Student: How does a binder grip a site where hydrophobic side chains lie among both acidic and basic ones? That is the problem posed by a peptidoglycan binding-like domain-containing protein from Campylobacterales.

The target sequence, possibly a single domain of the protein, is: MKQREAKVSFQALSMGESGTMVYIVQKILNTIGYELKEDGIFSFKTQKAVKEFQETKDTLLVDGIVGYKTMKAIDEMSSISQIDK

The starting nanobody is: QVQLVESGGGLVQAGASLRLSCAASGSLSGIKIPRAGWYRQAPGKQRELVAAINTFGDYINYADSVKGRFTISRDRAKNMVYLQMNSLKPEDTAVYYCNFKLLTRRNLEDSWGQGTQVTVSS

Predicted structure:
Amino acid sequence: MKQREAKVSFQALSMGESGTMVYIVQKILNTIGYELKEDGIFSFKTQKAVKEFQETKDTLLVDGIVGYKTMKAIDEMSSISQIDK
Amino acid sequence: QVQLVESGGGLVQAGASLRLSCAASGSLSGIKIPRAGWYRQAPGKQRELVAAINTFGDYINYADSVKGRFTISRDRAKNMVYLQMNSLKPEDTAVYYCNFKLLTRRNLEDSWGQGTQVTVSS
Repeated sequence: MKQREAKVSFQALSMGESGTMVYIVQKILNTIGYELKEDGIFSFKTQKAVKEFQETKDTLLVDGIVGYKTMKAIDEMSSISQIDK
Repeated sequence: QVQLVESGGGLVQAGASLRLSCAASGSLSGIKIPRAGWYRQAPGKQRELVAAINTFGDYINYADSVKGRFTISRDRAKNMVYLQMNSLKPEDTAVYYCNFKLLTRRNLEDSWGQGTQVTVSS
């Protein structure tokens, strides 16, 4: 089940790509606090933010590529509410 | 466990400058700091953002009331965040708090210092 979902249904995002999915990744990383330009262009800074996030997880390869596991982990983390004081 | 300590506050006359420093102490192993910032709270008012800076140092957000007068900077290697406050005005009087957004293995958390008082007399 997990392998089927990760390998078949999700296209990885990496440096040099652009589009709506890249824009969505940038928005989600920004809820975590990375404050990337939300331009839908997977640039060097987007890659650095992905690598930094991957470094915090035992289960992720630090490759700067947003595959299924990385996307799931980013989405799970972004759902945590933050309240400014 | 990460603890933040602010320093550099004090009583100054209008037009003076102050530099606030924020140091993180404790274990930072496995922790990333995507965003850090300074907030302030004057008596009877809500805490407000003064300035924020991302992990890259290339996105900086200032409150309109401090633009051109305050500068935020960050030393990632030392886990330090600074606020240079120039041309201080009485309305800048407040307790200033530093804030680190901590990305841990399991959580996204805000860490706050205890605050440092800045008082600007006319």

Tutor: It has to cover nonpolar surface while leaving the neighbouring charges paired or hydrated. All the structures and outcomes we discuss are computed predictions, and none is an experimental measurement. Residues are numbered sequentially along each chain, without an antibody scheme. Each trial is compared with the parent sequence, the best design up to that point.

Student: The first trial makes binder substitutions R35Y in CDR1 and Y59N in CDR2. R35 lies against target G33 and E35, forming a salt bridge with the latter, and binder Y59 also touches E35. What happens?

Tutor: The variant ranks far lower and has no reliable binding pose. Losing the salt bridge is a plausible cause, but either substitution could be responsible.

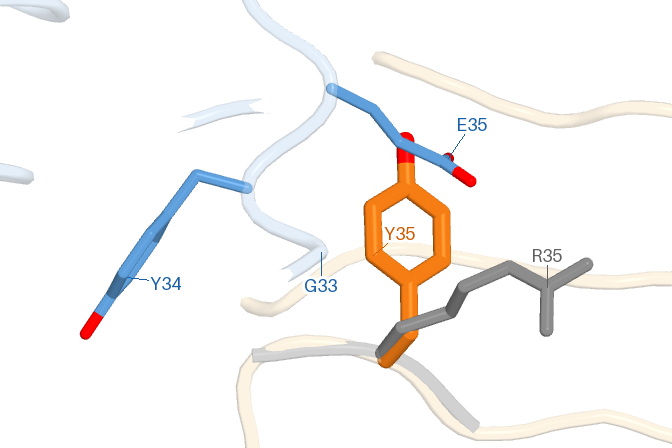
R35Y overlaid on the parent pose near target G33, Y34 and E35, with the old side chain gray, the new one orange and target residues blue. In every panel, a dashed line is a polar contact in that particular model; the discussion ignores those that don't recur across predictions.

Student: What about R35L alone, replacing the arginine that pairs with target E35?

Tutor: Predicted binding is greatly reduced, again without a dependable pose. Leucine offers hydrocarbon surface but no charge, which suggests that packing alone is insufficient beside this glutamate.

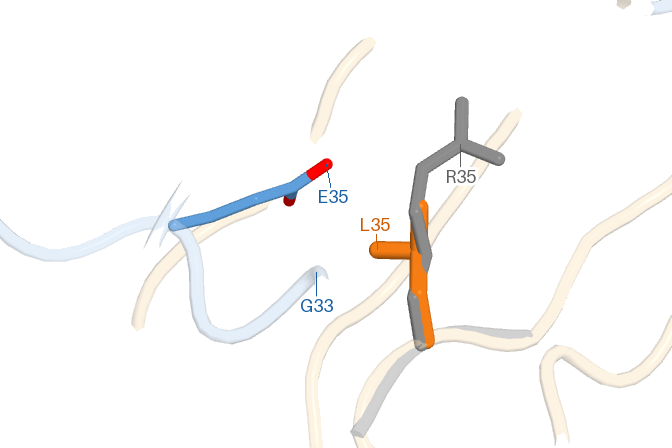
R35L overlaid on the parent pose, with target G33 and E35.

Student: Binder D58 in CDR2 forms a salt bridge with target K45. How does D58K fare?

Tutor: It is predicted to be strongly deleterious, and the nanobody's placement becomes uncertain. Reversing the charge probably turns an attraction into repulsion between lysines.

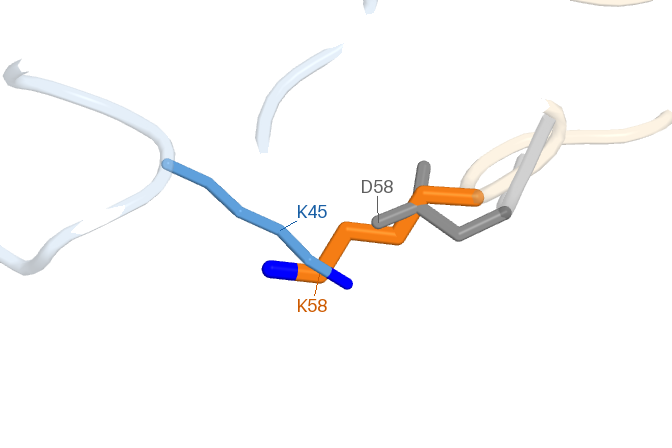
D58K overlaid on the parent pose, with target K45.

Student: Next come T55R in CDR2 and K101R in CDR3. Binder T55 rests on target Y34 and hydrogen bonds to E52, while binder K101 only grazes target I32 and G33.

Tutor: The pair ranks higher and becomes the parent sequence. R55 keeps the Y34 contact and forms a salt bridge with target E52, despite approaching the like charge of K48. R101 hydrogen bonds to the backbone of target T31. Elsewhere, binder R35 and L103 lose their packing against target E35 and Y34 respectively, though R35 keeps its salt bridge. The new polar interactions may outweigh those losses, but neither substitution can be credited alone.

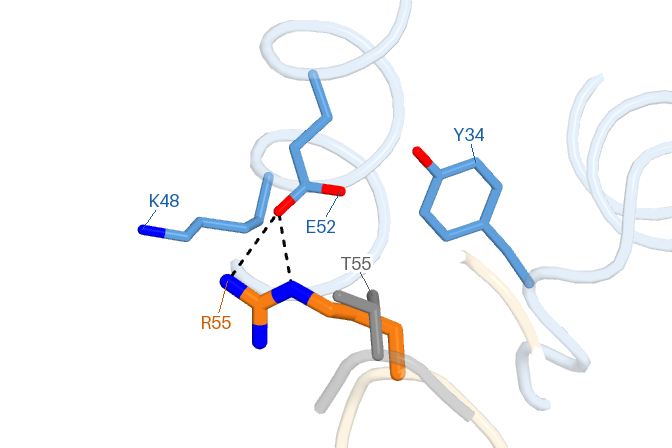
T55R with target Y34, K48 and E52.

Student: Binder R35 now touches target G33 and pairs with E35. What does R35H do?

Tutor: That variant is predicted to bind far worse, and no convincing pose emerges. Histidine is shorter and mostly uncharged at neutral pH, so it probably cannot maintain the salt bridge.

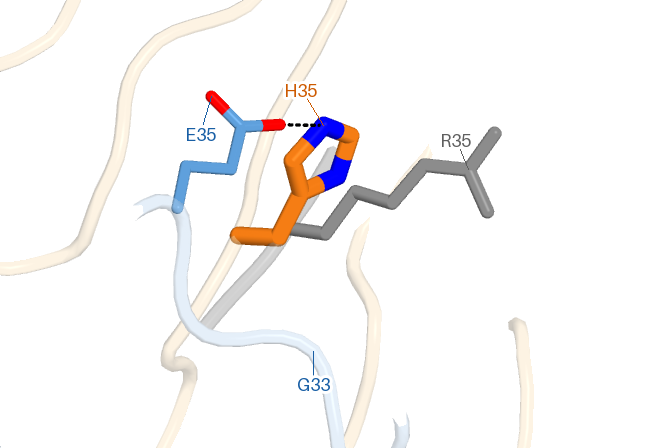
R35H with target G33 and E35.

Student: And R35K, at the same contact with target G33 and E35?

Tutor: Predicted binding is improved, so R35K joins T55R and K101R in the parent sequence. Lysine retains the G33 contact and the salt bridge, and also packs against E35. The positive charge seems to be the requirement, with lysine's smaller tip perhaps fitting more comfortably than arginine's broad guanidinium group.

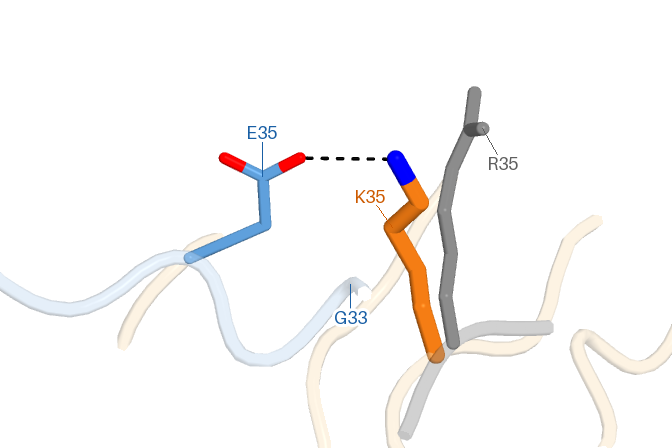
R35K with target G33 and E35.

Student: Binder R106 in CDR3 makes only glancing contact with target K57, M77 and I80. What follows from R106S?

Tutor: It is predicted to be about neutral, and the parent sequence stays as it is. Serine brushes the same residues, suggesting that the long, charged side chain contributes little here.

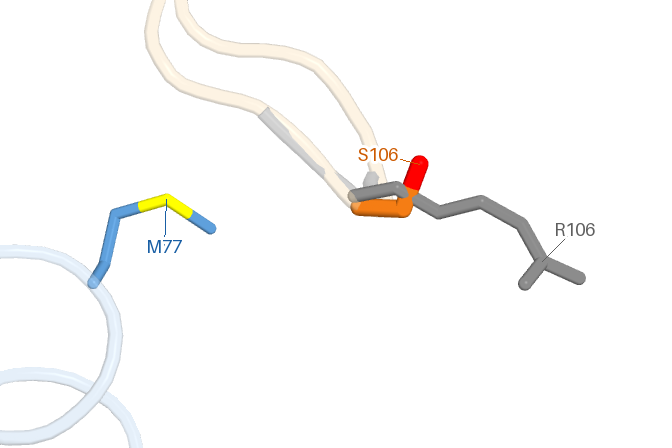
R106S with target M77.

Student: Nearby are T104F and R105M, made together. Binder T104 skims target T56, K57 and M77. Binder R105 makes a backbone hydrogen bond to target K57 and a salt bridge with target D58.

Tutor: This combination ranks far lower, with no trustworthy pose. Methionine cannot replace the charge pairing, and phenylalanine might crowd the loop, but the trial does not separate those possibilities.

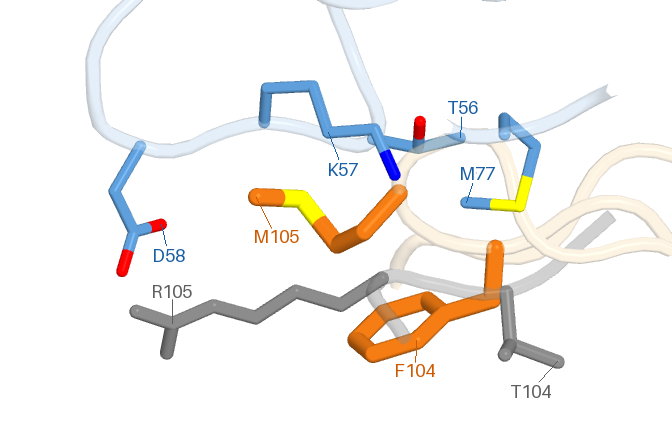
T104F and R105M overlaid on the parent pose, with target T56, K57, D58 and M77.

Student: Binder R55 currently lies along target Y34, K48 and E52, with its salt bridge to E52. What about R55S?

Tutor: The modelled interface deteriorates sharply. Serine still touches Y34 and hydrogen bonds to E52, but the salt bridge is gone. Binder N54 also loses its hydrogen bond to the target E35 backbone, and binder F56 loses contact with target L36 and K45. Serine's contacts resemble those of the original threonine, so arginine probably offers more than a small hydroxyl residue can, both pairing with E52 and helping to seat its neighbours.

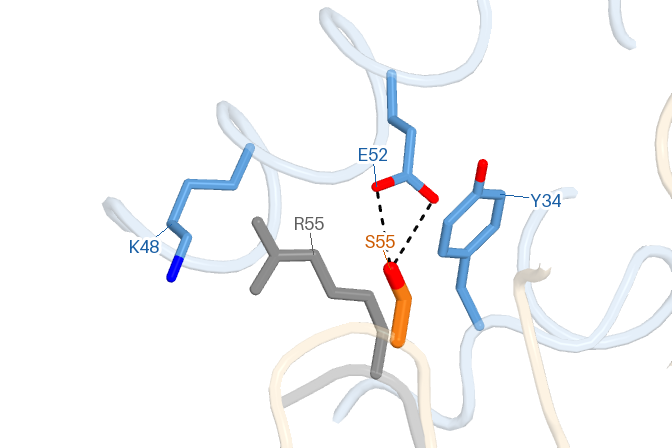
R55S with target Y34, K48 and E52.

Student: Consider N54Q with D110N. Binder N54 in CDR2 hydrogen bonds to the backbone of target Y34 and E35 and rests against E35. Binder D110 in CDR3 scarcely reaches target K85.

Tutor: Predicted binding is greatly reduced, and the pose is unresolved. Backbone hydrogen bonds demand precise geometry, which glutamine's extra methylene could upset, although this pair alone cannot assign the blame.

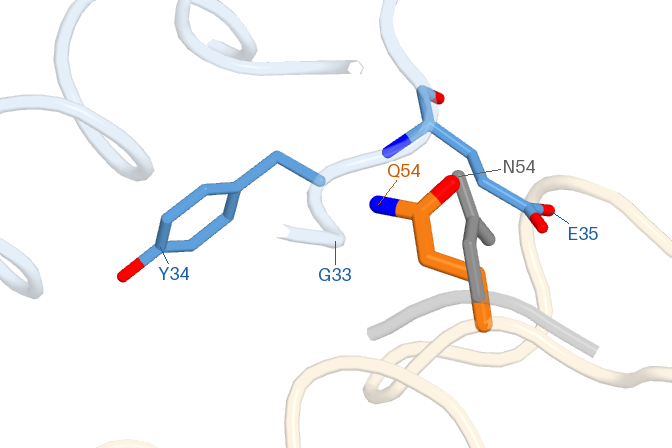
N54Q with target G33, Y34 and E35.

Student: What does D110N do by itself, at that faint contact with target K85?

Tutor: Predicted binding is essentially unchanged, and the substitution is not carried forward. N110 has no persistent contact with the target. This points to N54Q as the likely source of the previous loss.

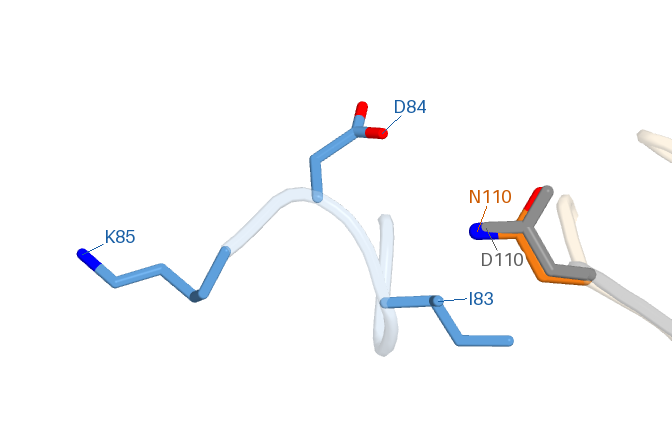
D110N with target I83, D84 and K85.

Student: Another trial combines P34I and L103G. Binder P34 in CDR1 sits against target G33 and Y34, while binder L103 in CDR3 nestles among target I32, F53, T56 and M77.

Tutor: Together they are predicted to be strongly deleterious, leaving no reliable pose. Glycine would leave a largely hydrophobic patch uncovered, and replacing proline could loosen CDR1. Either or both may matter.

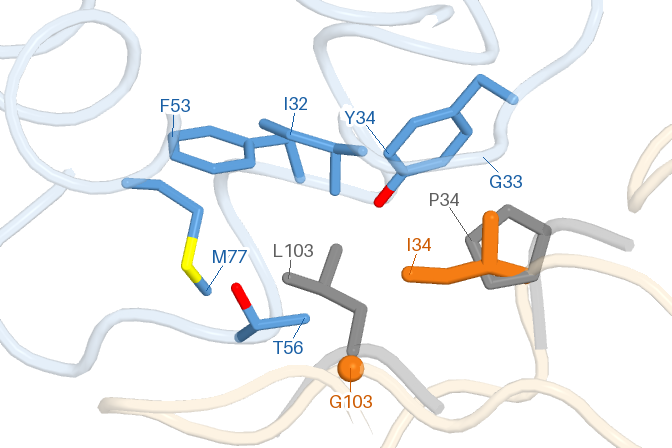
P34I and L103G with target I32, G33, Y34, F53, T56 and M77.

Student: How about N107Y with L108I in CDR3? Binder N107 lightly touches target M77, and binder L108 packs against target I32, M77 and S81.

Tutor: The variant ranks lower. Y107 still only grazes M77, and I108 meets the same residues as leucine. Binder L103 gains contact with target Y34, but binder R101 loses a hydrogen bond, which in this parent goes to the backbone of target I32. A small rearrangement of the loop may be responsible, arising from either substitution.

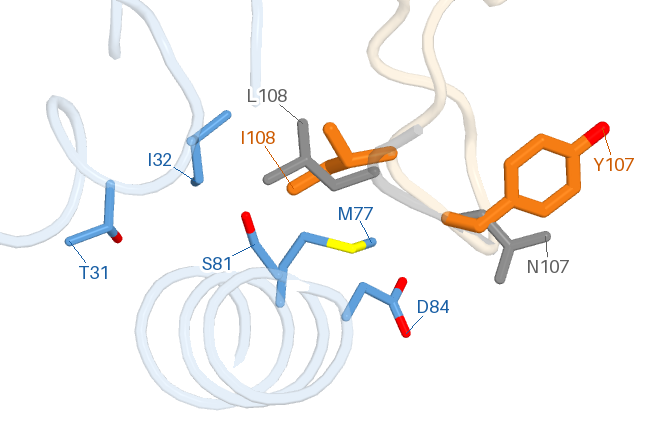
N107Y and L108I with target T31, I32, M77, S81 and D84.

Student: Binder K35 contacts target G33 and E35 and forms a salt bridge with E35. What is the prediction for K35F?

Tutor: It is predicted to bind far worse, with no settled placement. Phenylalanine fits the pattern of leucine, histidine and the tyrosine-containing pair: without a dependable positive charge here, E35 presumably loses its partner.

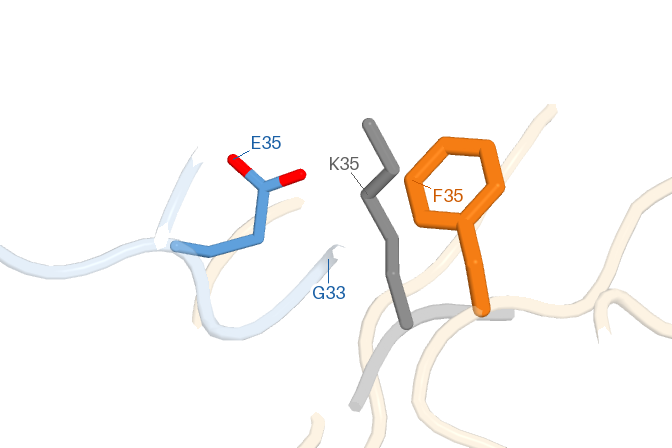
K35F with target G33 and E35.

Student: Now take Y59T with L103A. Binder Y59 leans on target E35, and binder L103 covers target I32, F53, T56 and M77.

Tutor: The design ranks far lower and yields no credible pose. Both substitutions remove packing surface. Both trials that shorten L103 suffer large losses, which suggests its bulk matters, but each includes another substitution.

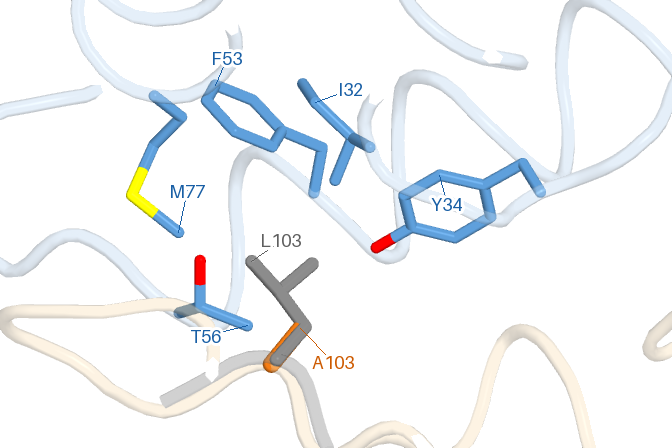
L103A with target I32, Y34, F53, T56 and M77.

Student: What if only the binder tyrosine against target E35 changes, as Y59G?

Tutor: Predicted binding is reduced. Glycine hardly reaches E35, so the ring probably supplies useful packing. The loss is milder than for Y59T with L103A, consistent with a role for L103, although glycine and threonine are not equivalent.

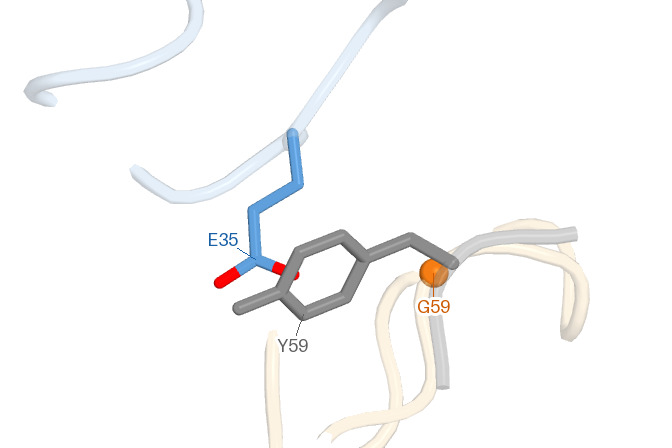
Y59G with target E35.

Student: Binder G30 in CDR1 just brushes target T56. How does G30E compare?

Tutor: It ranks lower. Glutamate makes the same marginal contact with T56, so the contacts do not explain the result.

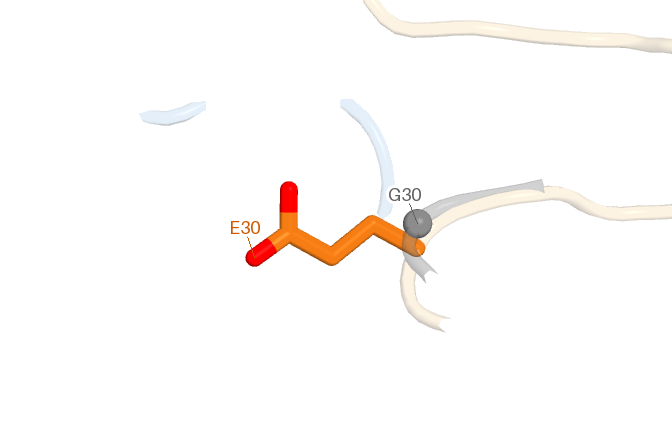
G30E, with no target residue close enough to be drawn.

Student: What about F56Y with L108A? Binder F56 in CDR2 lies against target Y34, L36, K45 and K48, and binder L108 against target I32, M77 and S81.

Tutor: The pair is predicted to bind far worse, and its pose is uncertain. Tyrosine's hydroxyl may be hard to accommodate, while alanine gives up most of leucine's nonpolar surface. Their separate effects are unknown.

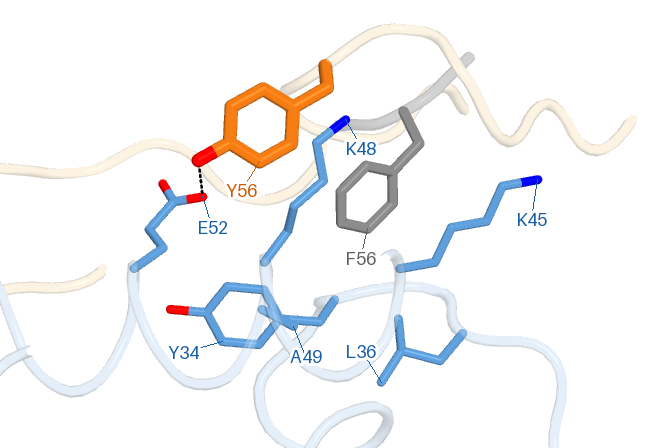
F56Y with target Y34, L36, K45, K48, A49 and E52.

Student: And F56L with R106S? Binder F56 has those contacts with target Y34, L36, K45 and K48, while binder R106 skims target K57, M77 and I80.

Tutor: Predicted binding is greatly reduced, with no dependable pose. Since R106S alone is about neutral in the same parent sequence, F56L is the likely cause. Leucine is hydrophobic too, so this surface probably favors the size and flat shape of the phenyl ring.

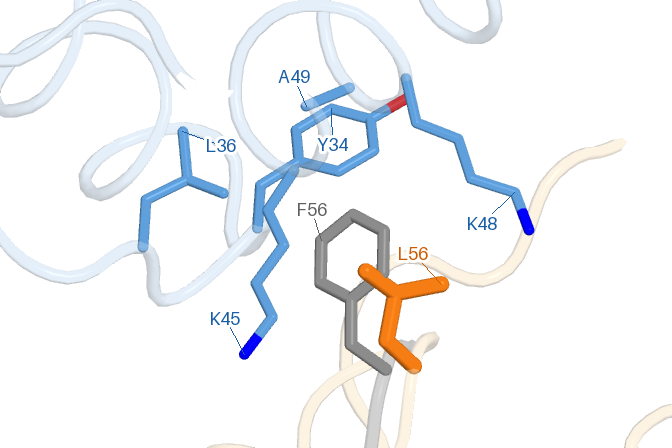
F56L with target Y34, L36, K45, K48 and A49.

Student: Which design ranks highest overall?

Tutor: The one carrying R35K, T55R and K101R. It ranks far higher than the starting nanobody, and its interface is predicted with moderate confidence.

Its sequence is: QVQLVESGGGLVQAGASLRLSCAASGSLSGIKIPKAGWYRQAPGKQRELVAAINRFGDYINYADSVKGRFTISRDRAKNMVYLQMNSLKPEDTAVYYCNFRLLTRRNLEDSWGQGTQVTVSS

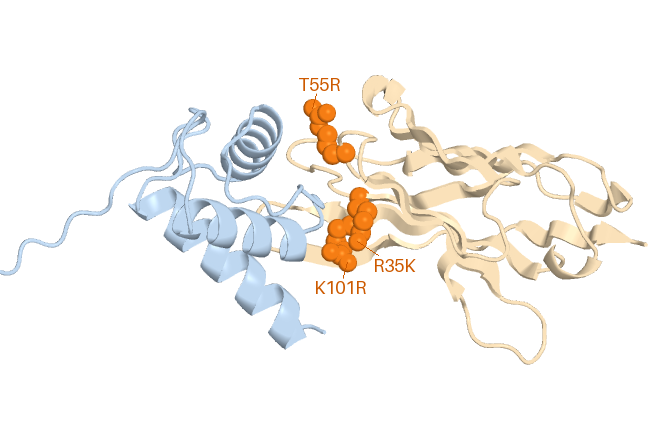
The whole final complex, with the target pale blue, the binder pale orange and the side chains that differ from the start as orange spheres.

Student: So what does this target want from a binder?

Tutor: The predictions favor complementary charges arranged around well-fitted hydrophobic contacts. The clearest preference is for a positive charge at binder position 35, facing target E35, with lysine ahead of arginine. They also favor binder R55 opposite target E52, and the acidic binder D58 opposite target K45. Binder K32 and R105 pair with target E55 and D58 respectively, though no trial isolates their contributions.

For packing, the predictions favor binder F56 against target Y34, L36 and the neighbouring lysines, and binder Y59 against target E35. Binder L103 and L108 cover the patch around target I32 and M77, and binder P34 meets target G33 and Y34, but the evidence for keeping these comes only from paired substitutions. The target's backbone also offers hydrogen bonds, taken up by the short amide of binder N54 and by binder R101.

On the binder, the predictions argue against an uncharged residue at 35, serine at 55, lysine at 58, glycine at 59 and glutamate at 30, and probably against lengthening N54, replacing the ring of F56 or shortening L103. The peripheral positions 106 and 110 tolerate serine and asparagine respectively, suggesting that a charge matters most where it has a well-placed partner on the target.